The starting design was a 112-residue nanobody modelled against a tetratricopeptide repeat protein from Flavobacterium.

Target: MRKIILTLILLCFSISYSQKSNDFVESGRLKYFQKKYAEALIDFDNAIKLDPKNAEAYFEKGLLYDASPELIQSFMRSFDYVMDNFNTAIQLNPNYDLAYFYRGLRKDKLGDYRGAISDYNKAIEIKQNDDDYYTYRGISKFKLKDNNGALIDYNKAIEINPKHAFPYGLRGVLKYNLGLKEEACLDFSKAGELGDKLSYDYIKQYCN

Starting nanobody: EVQLVESGGGLVQAGGSLRLSCVASGIIFKHNYMAWYRQPPGNERDWVATILSSRTYYADSVKGRFTVSRDNAKNTLYLQMNSLEPEDTATYYCWDMRRNIWGQGTLVTVSS

Folding the sequences together gives this model.
């Protein structure tokens, strides 16, 4: 009886601290939207103080440091605080598909295309019907010269969301590099129909 | 290349409604904070509303009156503005957080 009551009381305090931590995450987001980056950082740090296992707070810090690298003191800039916060978010929540996706985007930006693909694979494993996860895995595969893998991923992204212009443009460029000019030009035309006006520059230069 | 195009602005009487649209191309729309900001004449650009996935966020001045939504298939962000007040008069801008890009804006004028 006494241990059960104490366990229930501790669970109630944990839920309350978790809710207060989430309130700080929401406050930090609002400040981020207002471009009050230093104040947003304070709120995310307060969220972590209240609940050090709040994966979302670390994820938002990672996004904040990526948007505002000036928040990092100059003597600490050799350390990748963006990556560190994404790593912590994933460690605290291994099913955080969005954190894997953004870590993959950062790895790709840093030239670690194989690491990016590995993170996109995890995002896809968690959420199999997301066209952006395939689109960006295809981009990293293309940068590794895995043209067949990139094509498969662009096709899957288009299957999931046939009205998104971006994968059509990417597939068009890939097909053109493979010597499939007619197919590439159809993809550029479709991307243009869907709102990608840069595809008409490709059509004018390469398809006529 | 990333492009944002706002539309749907115009002149409306106080108490009326407008629906703004922002068509996005060449961007990661679904997993990206997309937002509406507004710039009243002679003032700084103020945050209005943000959406990520199904989560929405609103400035206190517009809560209950404005609704942000999106259509992922059309890569279109919407702002439904109800119960408009003269203080809502502004140029309204669509914003992409990840790439820090803005549309050209659409003017909303609310008359007394």
């Amino acid at each position: 009886m006494r241990k059960i009551i104490l366990t229930l009381i501790l669970l109630c305090f944990s839920i309350s601290y978790s809710q207060k931590s989430n309130d700080f995450v929401e406050s930090g987001r609002l400040k981020y939207f207002q471009k009050k980056y230093a104040e947003a950082l304070i709120d995310f740090d307060n969220a972590i103080k209240l609940d050090p296992k709040n994966a979302e707070a670390y994820f938002e810090k990672g996004l904040l440091y990526d948007a505002s690298p000036e928040l990092i003191q100059s003597f600490m800039r050799s350390f990748d605080y963006v990556m560190d916060n994404f790593n912590t978010a994933i460690q605290l929540n291994p099913n955080y598909d969005l954190a894997y996706f953004y870590r993959g985007l950062r790895k790709d930006k840093l030239g670690d295309y194989r690491g990016a693909i590995s993170d996109y694979n995890k995002a896809i494993e968690i959420k199999q019907n997301d066209d952006d996860y395939y689109t960006y895995r295809g981009i990293s595969k293309f940068k590794l010269k895995d043209n067949n893998g990139a094509l498969i991923d662009y096709n899957k992204a288009i299957e999931i969301n046939p009205k998104h212009a971006f994968p059509y443009g990417l597939r068009g460029v890939l097909k053109y590099n493979l010597g499939l000019k007619e197919e590439a030009c159809l993809d550029f035309s479709k991307a243009g129909e869907l709102g990608d006006k840069l595809s008409y520059d490709y059509i004018k230069q390469y398809c006529n | 290349e990333v492009q944002l195009v706002e539309s749907g602005g115009g002149l409306v009487q106080a108490g009326g409604s407008l629906r703004l649209s922002c068509v996005a191309s060449g961007i990661i729309f679904k997993h990206n904070y997309m937002a509406w900001y507004r710039q009243p004449p002679g003032n700084e650009r103020d945050w209005v509303a943000t959406i990520l996935s199904s989560r929405t966020y609103y400035a206190d001045s517009v809560k209950g009156r404005f609704t942000v939504s999106r259509d992922n298939a059309k890569n279109t962000l919407y702002l439904q503005m109800n119960s408009l007040e003269p203080e809502d008069t502004a140029t309204y801008y669509c914003w992409d957080m990840r790439r820090n890009i803005w549309g050209q804006g659409t003017l909303v004028t609310v008359s007394s």

Numbering is sequential along each chain rather than following an antibody scheme. The nanobody's CDR1 reached the target's Leu98, Phe101, Tyr102 and acidic Asp130–Asp132 stretch, while CDR2 and nearby framework covered the target helix bearing Arg29, Leu30 and Phe33. CDR3 touched both regions. All structures and binding effects here were computed, not measured in an experiment.

## Design 1: M97D

Met97 in CDR3 rested against the target's Tyr32. Aspartate was predicted to destabilize the complex, and no reliable binding mode emerged. A short, charged side chain was probably a poor partner for the aromatic ring.

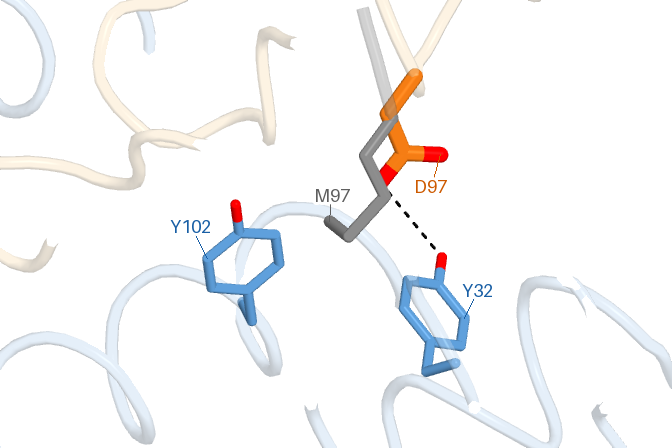
M97D near target Tyr32 and Tyr102, with the old side chain gray, the new one orange and target residues blue. In every panel, a dashed line is a polar contact in that particular model; some don't hold up in repeat predictions, and the text doesn't count them.

## Design 2: I28T/R98Y

Ile28 in CDR1 contacted target Phe101, Leu105, Asp132 and Tyr136; Arg98 in CDR3 lay against Tyr102 and Leu105. The pair was predicted to stabilize the complex and became the running best.

Thr28 sat by target Asp132, Tyr136 and Phe166, and Tyr98 kept arginine's partners. The binder's Trp95 gained contact with Tyr32, while its Tyr57 lost a hydrogen bond to Glu26. A ring may suit the largely nonpolar patch at position 98, but neither change was tested alone.

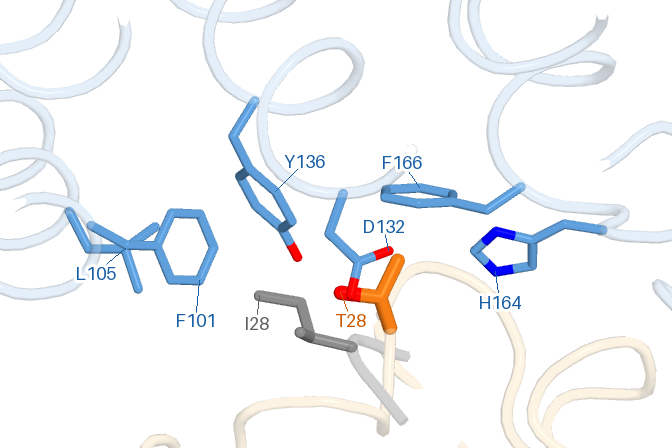
I28T among target Phe101, Leu105, Asp132, Tyr136, His164 and Phe166.

## Design 3: L52M

Leu52 in CDR2 had no consistent target contact. Methionine was predicted to stabilize the complex greatly and was carried forward.

Met52 reached the target's Leu98, plausibly because its longer, flexible side chain could span the gap. In CDR1, Ile27 also gained contact with target Tyr136, and Phe29 with Leu105, so some benefit may have been indirect.

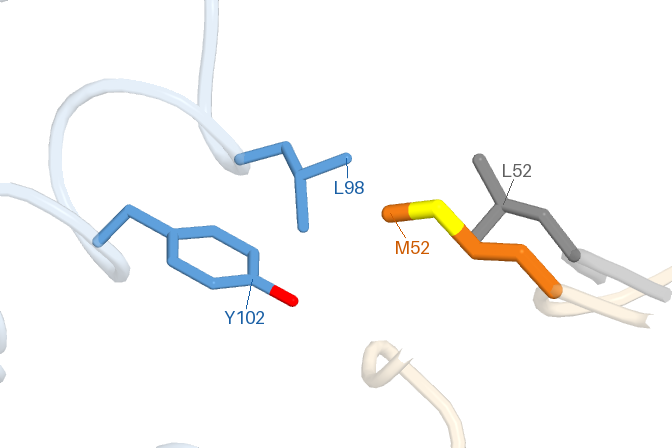
L52M beside target Leu98 and Tyr102.

## Design 4: I27V/Y57D

Ile27 touched target Tyr136 and Phe166, and Tyr57 in CDR2 lay across Glu26, Arg29, Leu30 and Phe33. Strong destabilization was predicted, with no dependable placement of the nanobody. Aspartate removed a broad ring and brought negative charge near the target's Glu26, a likely cost, though the shorter valine may have contributed.

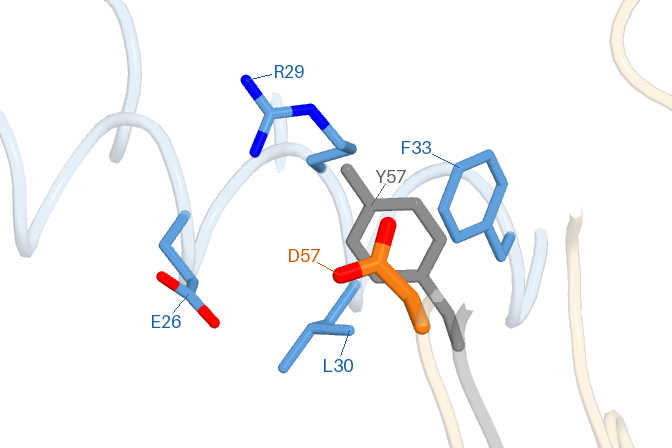
Y57D by target Glu26, Arg29, Leu30 and Phe33.

## Design 5: T50R

Thr50 in CDR2 sat against the target's Phe33. Arginine was predicted to destabilize the complex severely, leaving its arrangement uncertain. It probably needed too much room and added positive charge near target Arg29.

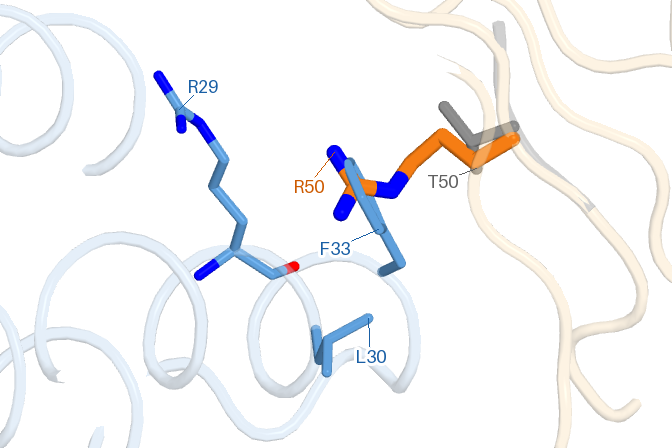
T50R laid onto the earlier pose, with target Arg29, Leu30 and Phe33.

## Design 6: I27V/F29K

Ile27 met target Tyr136 and Phe166, while Phe29 nestled among Phe101, Leu105, Asp132 and Tyr136. Together, the changes were predicted to destabilize the complex markedly, and no trustworthy pose was found. Lysine probably could not replace a ring in this mostly hydrophobic spot, but valine's share remained unknown.

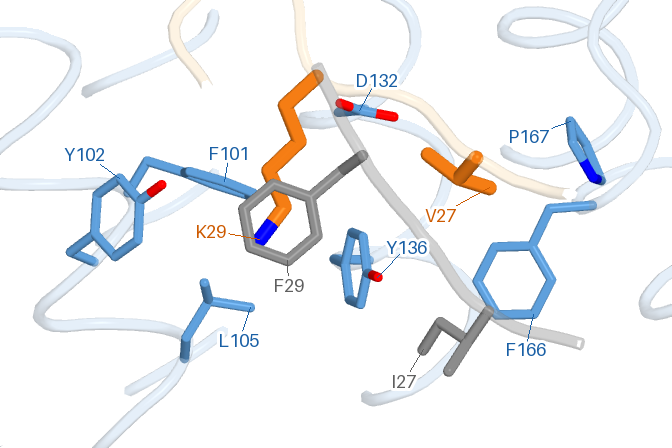
F29K and I27V near target Phe101, Tyr102, Leu105, Asp132, Tyr136, Phe166 and Pro167.

## Design 7: Y98F

In the running best, Tyr98 leaned on the target's Leu105. Phenylalanine left predicted stability essentially unchanged, and tyrosine was retained. Phe98 made the same contact, suggesting that the hydroxyl added little.

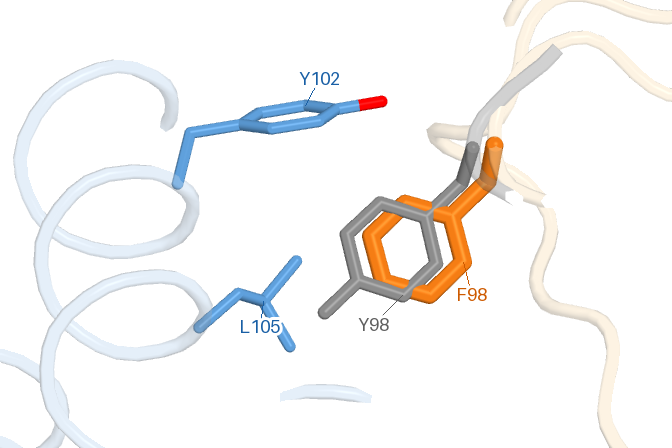
Y98F beside target Tyr102 and Leu105.

## Design 8: K30I

Lys30 in CDR1 formed salt bridges with target Asp130, Asp131 and Asp132, plus a backbone hydrogen bond to Asp132. Isoleucine was predicted to destabilize the complex sharply, and the nanobody could not be placed reliably. The likely cause was swapping a complementary charge for hydrocarbon beside an acidic cluster.

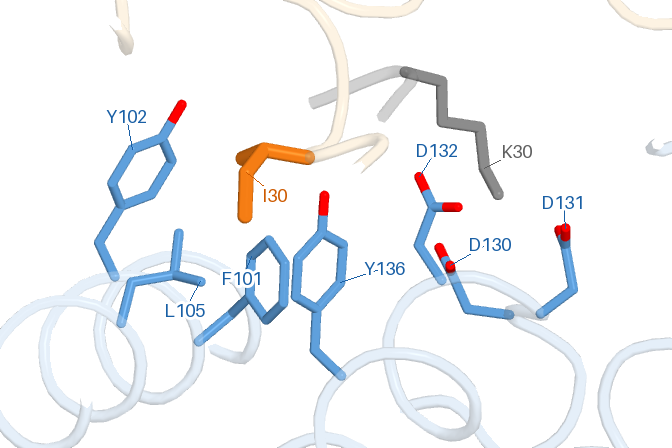
K30I laid onto the earlier pose, with target Asp130, Asp131, Asp132 and nearby Phe101, Tyr102, Leu105 and Tyr136.

## Design 9: Y57L/Y98I

Tyr57 covered target Glu26, Arg29, Leu30 and Phe33, and Tyr98 touched Leu105. The prediction was a large destabilization, without a well-defined pose. Both replacements were hydrophobic, which hints that flat aromatic shape mattered at one or both positions.

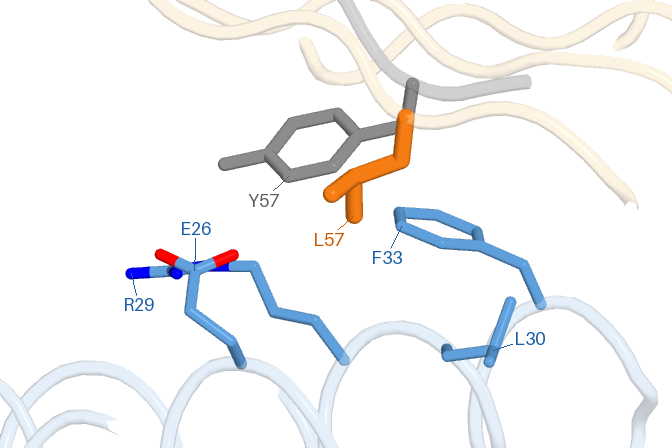
Y57L by target Glu26, Arg29, Leu30 and Phe33.

## Design 10: Y33D

Tyr33 in CDR1 hydrogen-bonded to target Arg29 and Glu60 and contacted Phe33 and Leu63. With aspartate, the complex was predicted to be heavily destabilized, and its geometry was unresolved. Aspartate was probably too short to reproduce those interactions, and the target's Glu60 could repel it.

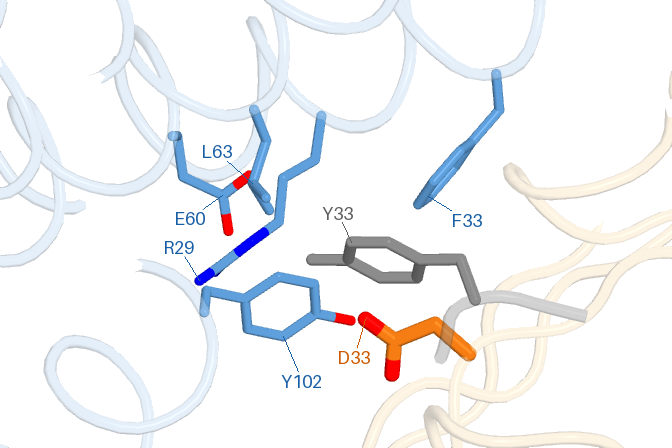
Y33D laid onto the earlier pose, with target Arg29, Phe33, Glu60, Leu63 and Tyr102.

## Design 11: F29H/K30G

Phe29 sat among target Phe101, Leu105, Asp132 and Tyr136, while Lys30 paired with the Asp130–Asp132 stretch. These changes were predicted to destabilize the complex substantially, and gave no credible pose. Losing lysine's charge again could explain this, though a more polar ring or glycine's flexibility may also have hurt.

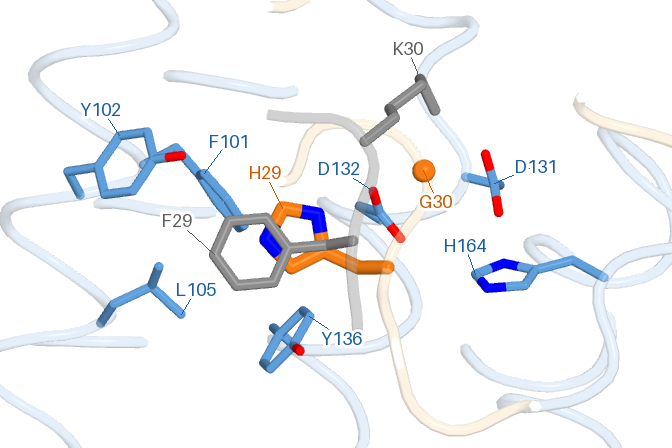
F29H and K30G near target Phe101, Tyr102, Leu105, Asp131, Asp132, Tyr136 and His164.

## Design 12: Y57F/M97V

Tyr57 spanned target Glu26, Arg29, Leu30 and Phe33, and Met97 met Tyr32. This combination was predicted to destabilize the complex.

Phe57 kept only target Leu30 and Phe33, while Val97 still touched Tyr32. CDR1 contacts shifted too: Thr28 and His31 gained interactions with target Asp132, but Ile27 lost Phe166, and Phe29 lost Phe101 and Leu105. Reduced coverage may explain the result, without showing which change was responsible.

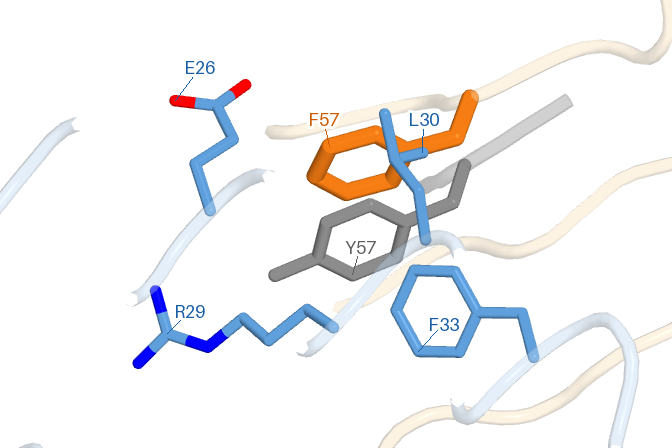
Y57F by target Glu26, Arg29, Leu30 and Phe33.

## Design 13: T28L/H31F

Thr28 only grazed target Tyr136, His164 and Phe166. His31, also in CDR1, contacted Leu98, Phe101, Asp130 and Tyr133, hydrogen-bonding to Asp130 and, through backbone, to Tyr102. Major destabilization was predicted, and the binding mode became uncertain. Phenylalanine's side chain could not hydrogen-bond to target Asp130, a plausible cost, although leucine's bulk might also have interfered.

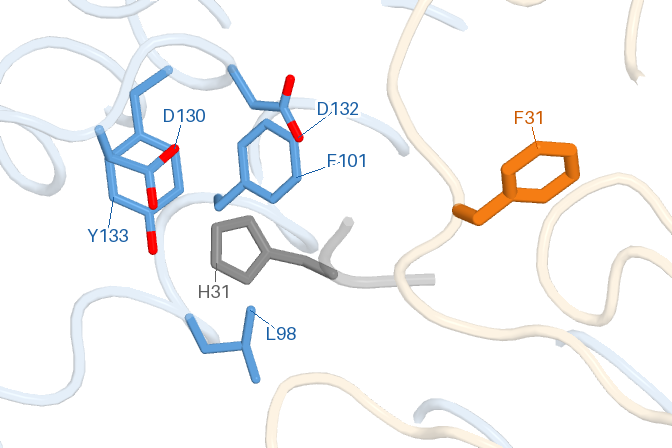
H31F laid onto the earlier pose, with target Leu98, Phe101, Asp130, Asp132 and Tyr133.

## Design 14: T50S

Thr50 rested on the target's Phe33. Serine was predicted to destabilize the complex, though less than arginine had. Ser50 still touched the ring, so the contacts alone did not explain the loss; threonine's methyl group may have made the fit snugger.

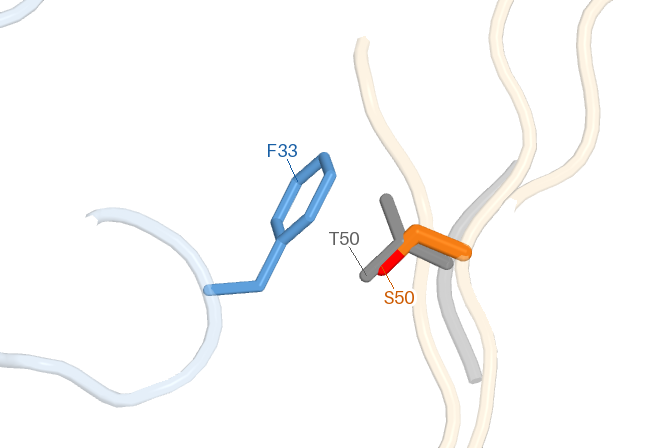
T50S beside target Phe33.

## Design 15: H31N/N32I

His31 contacted target Leu98, Phe101, Asp130 and Tyr133, with hydrogen bonds to Asp130 and Tyr102; neighboring Asn32 just brushed Tyr102. The pair was predicted to stabilize the complex and became the running best.

Asn31 kept those hydrogen bonds and added one to target Asp132, though it no longer touched Tyr133. Ile32 remained peripheral. Elsewhere, the binder's Thr28 settled against His164 and Phe166, and its Tyr33 against Tyr32, while Ile27 lost Tyr136 and Phe166, and Phe29 lost Phe101. Asparagine's amide plausibly suited the acidic loop, but isoleucine may have helped shape CDR1.

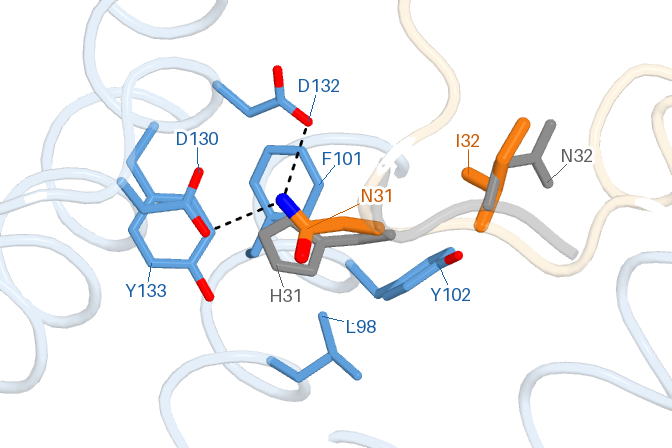
H31N and N32I near target Leu98, Phe101, Tyr102, Asp130, Asp132 and Tyr133.

## Design 16: T50L/R55Y

Thr50 touched target Phe33, and Arg55 in CDR2 formed a salt bridge with Glu56 while lying near the like-charged Arg29. The changes were predicted to destabilize the complex considerably, with no convincing pose. Crowding at position 50 or the lost salt bridge probably outweighed any relief from repulsion.

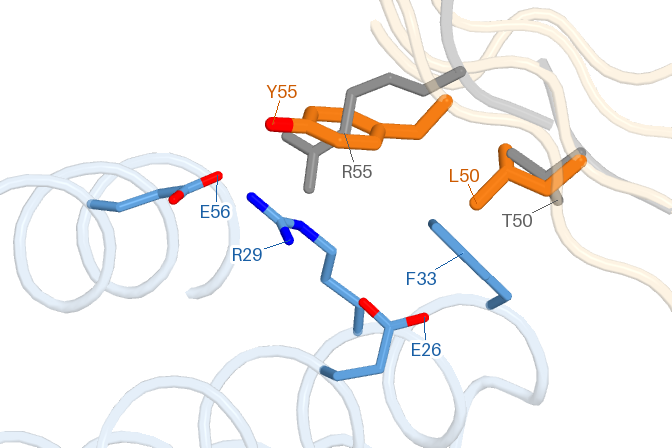
T50L and R55Y laid onto the earlier pose, with target Glu26, Arg29, Phe33 and Glu56.

## What this target wants

Design 15 was best overall, carrying I28T/H31N/N32I/L52M/R98Y, and was predicted to form a much more stable complex than the start.

Final nanobody: EVQLVESGGGLVQAGGSLRLSCVASGITFKNIYMAWYRQPPGNERDWVATIMSSRTYYADSVKGRFTVSRDNAKNTLYLQMNSLEPEDTATYYCWDMYRNIWGQGTLVTVSS

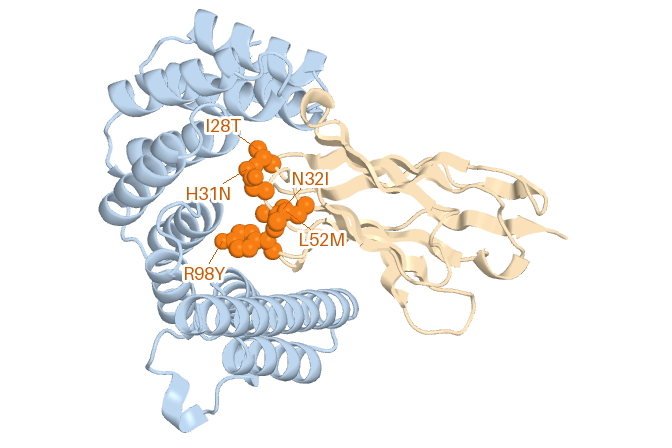
The final complex, with the target pale blue, the binder pale orange and side chains differing from the start as orange spheres.

At the target's Asp130–Asp132 stretch, the predictions favored a positive charge at binder position 30 and a hydrogen-bonding side chain such as Asn31. Nearby, Thr28 hydrogen-bonded to target Asp132 and Tyr136 in the final model. The target's Leu105 patch accepted either tyrosine or phenylalanine at binder position 98. Methionine was favored at 52, although its contact with target Leu98 was not evident in the final model.

Around the target's Phe33, the predictions favored keeping the binder's Tyr33 for packing and hydrogen bonds, Thr50 for a compact fit, and Met97 for contact with target Tyr32. Framework Tyr37 and Trp47 also supported this face but were never varied. The case for keeping the binder's Phe29, Arg55 and Tyr57 rested only on paired changes.

The predictions argued against aspartate in place of the binder's ring-contacting residues, uncharged replacements for Lys30, and either enlarging or trimming Thr50.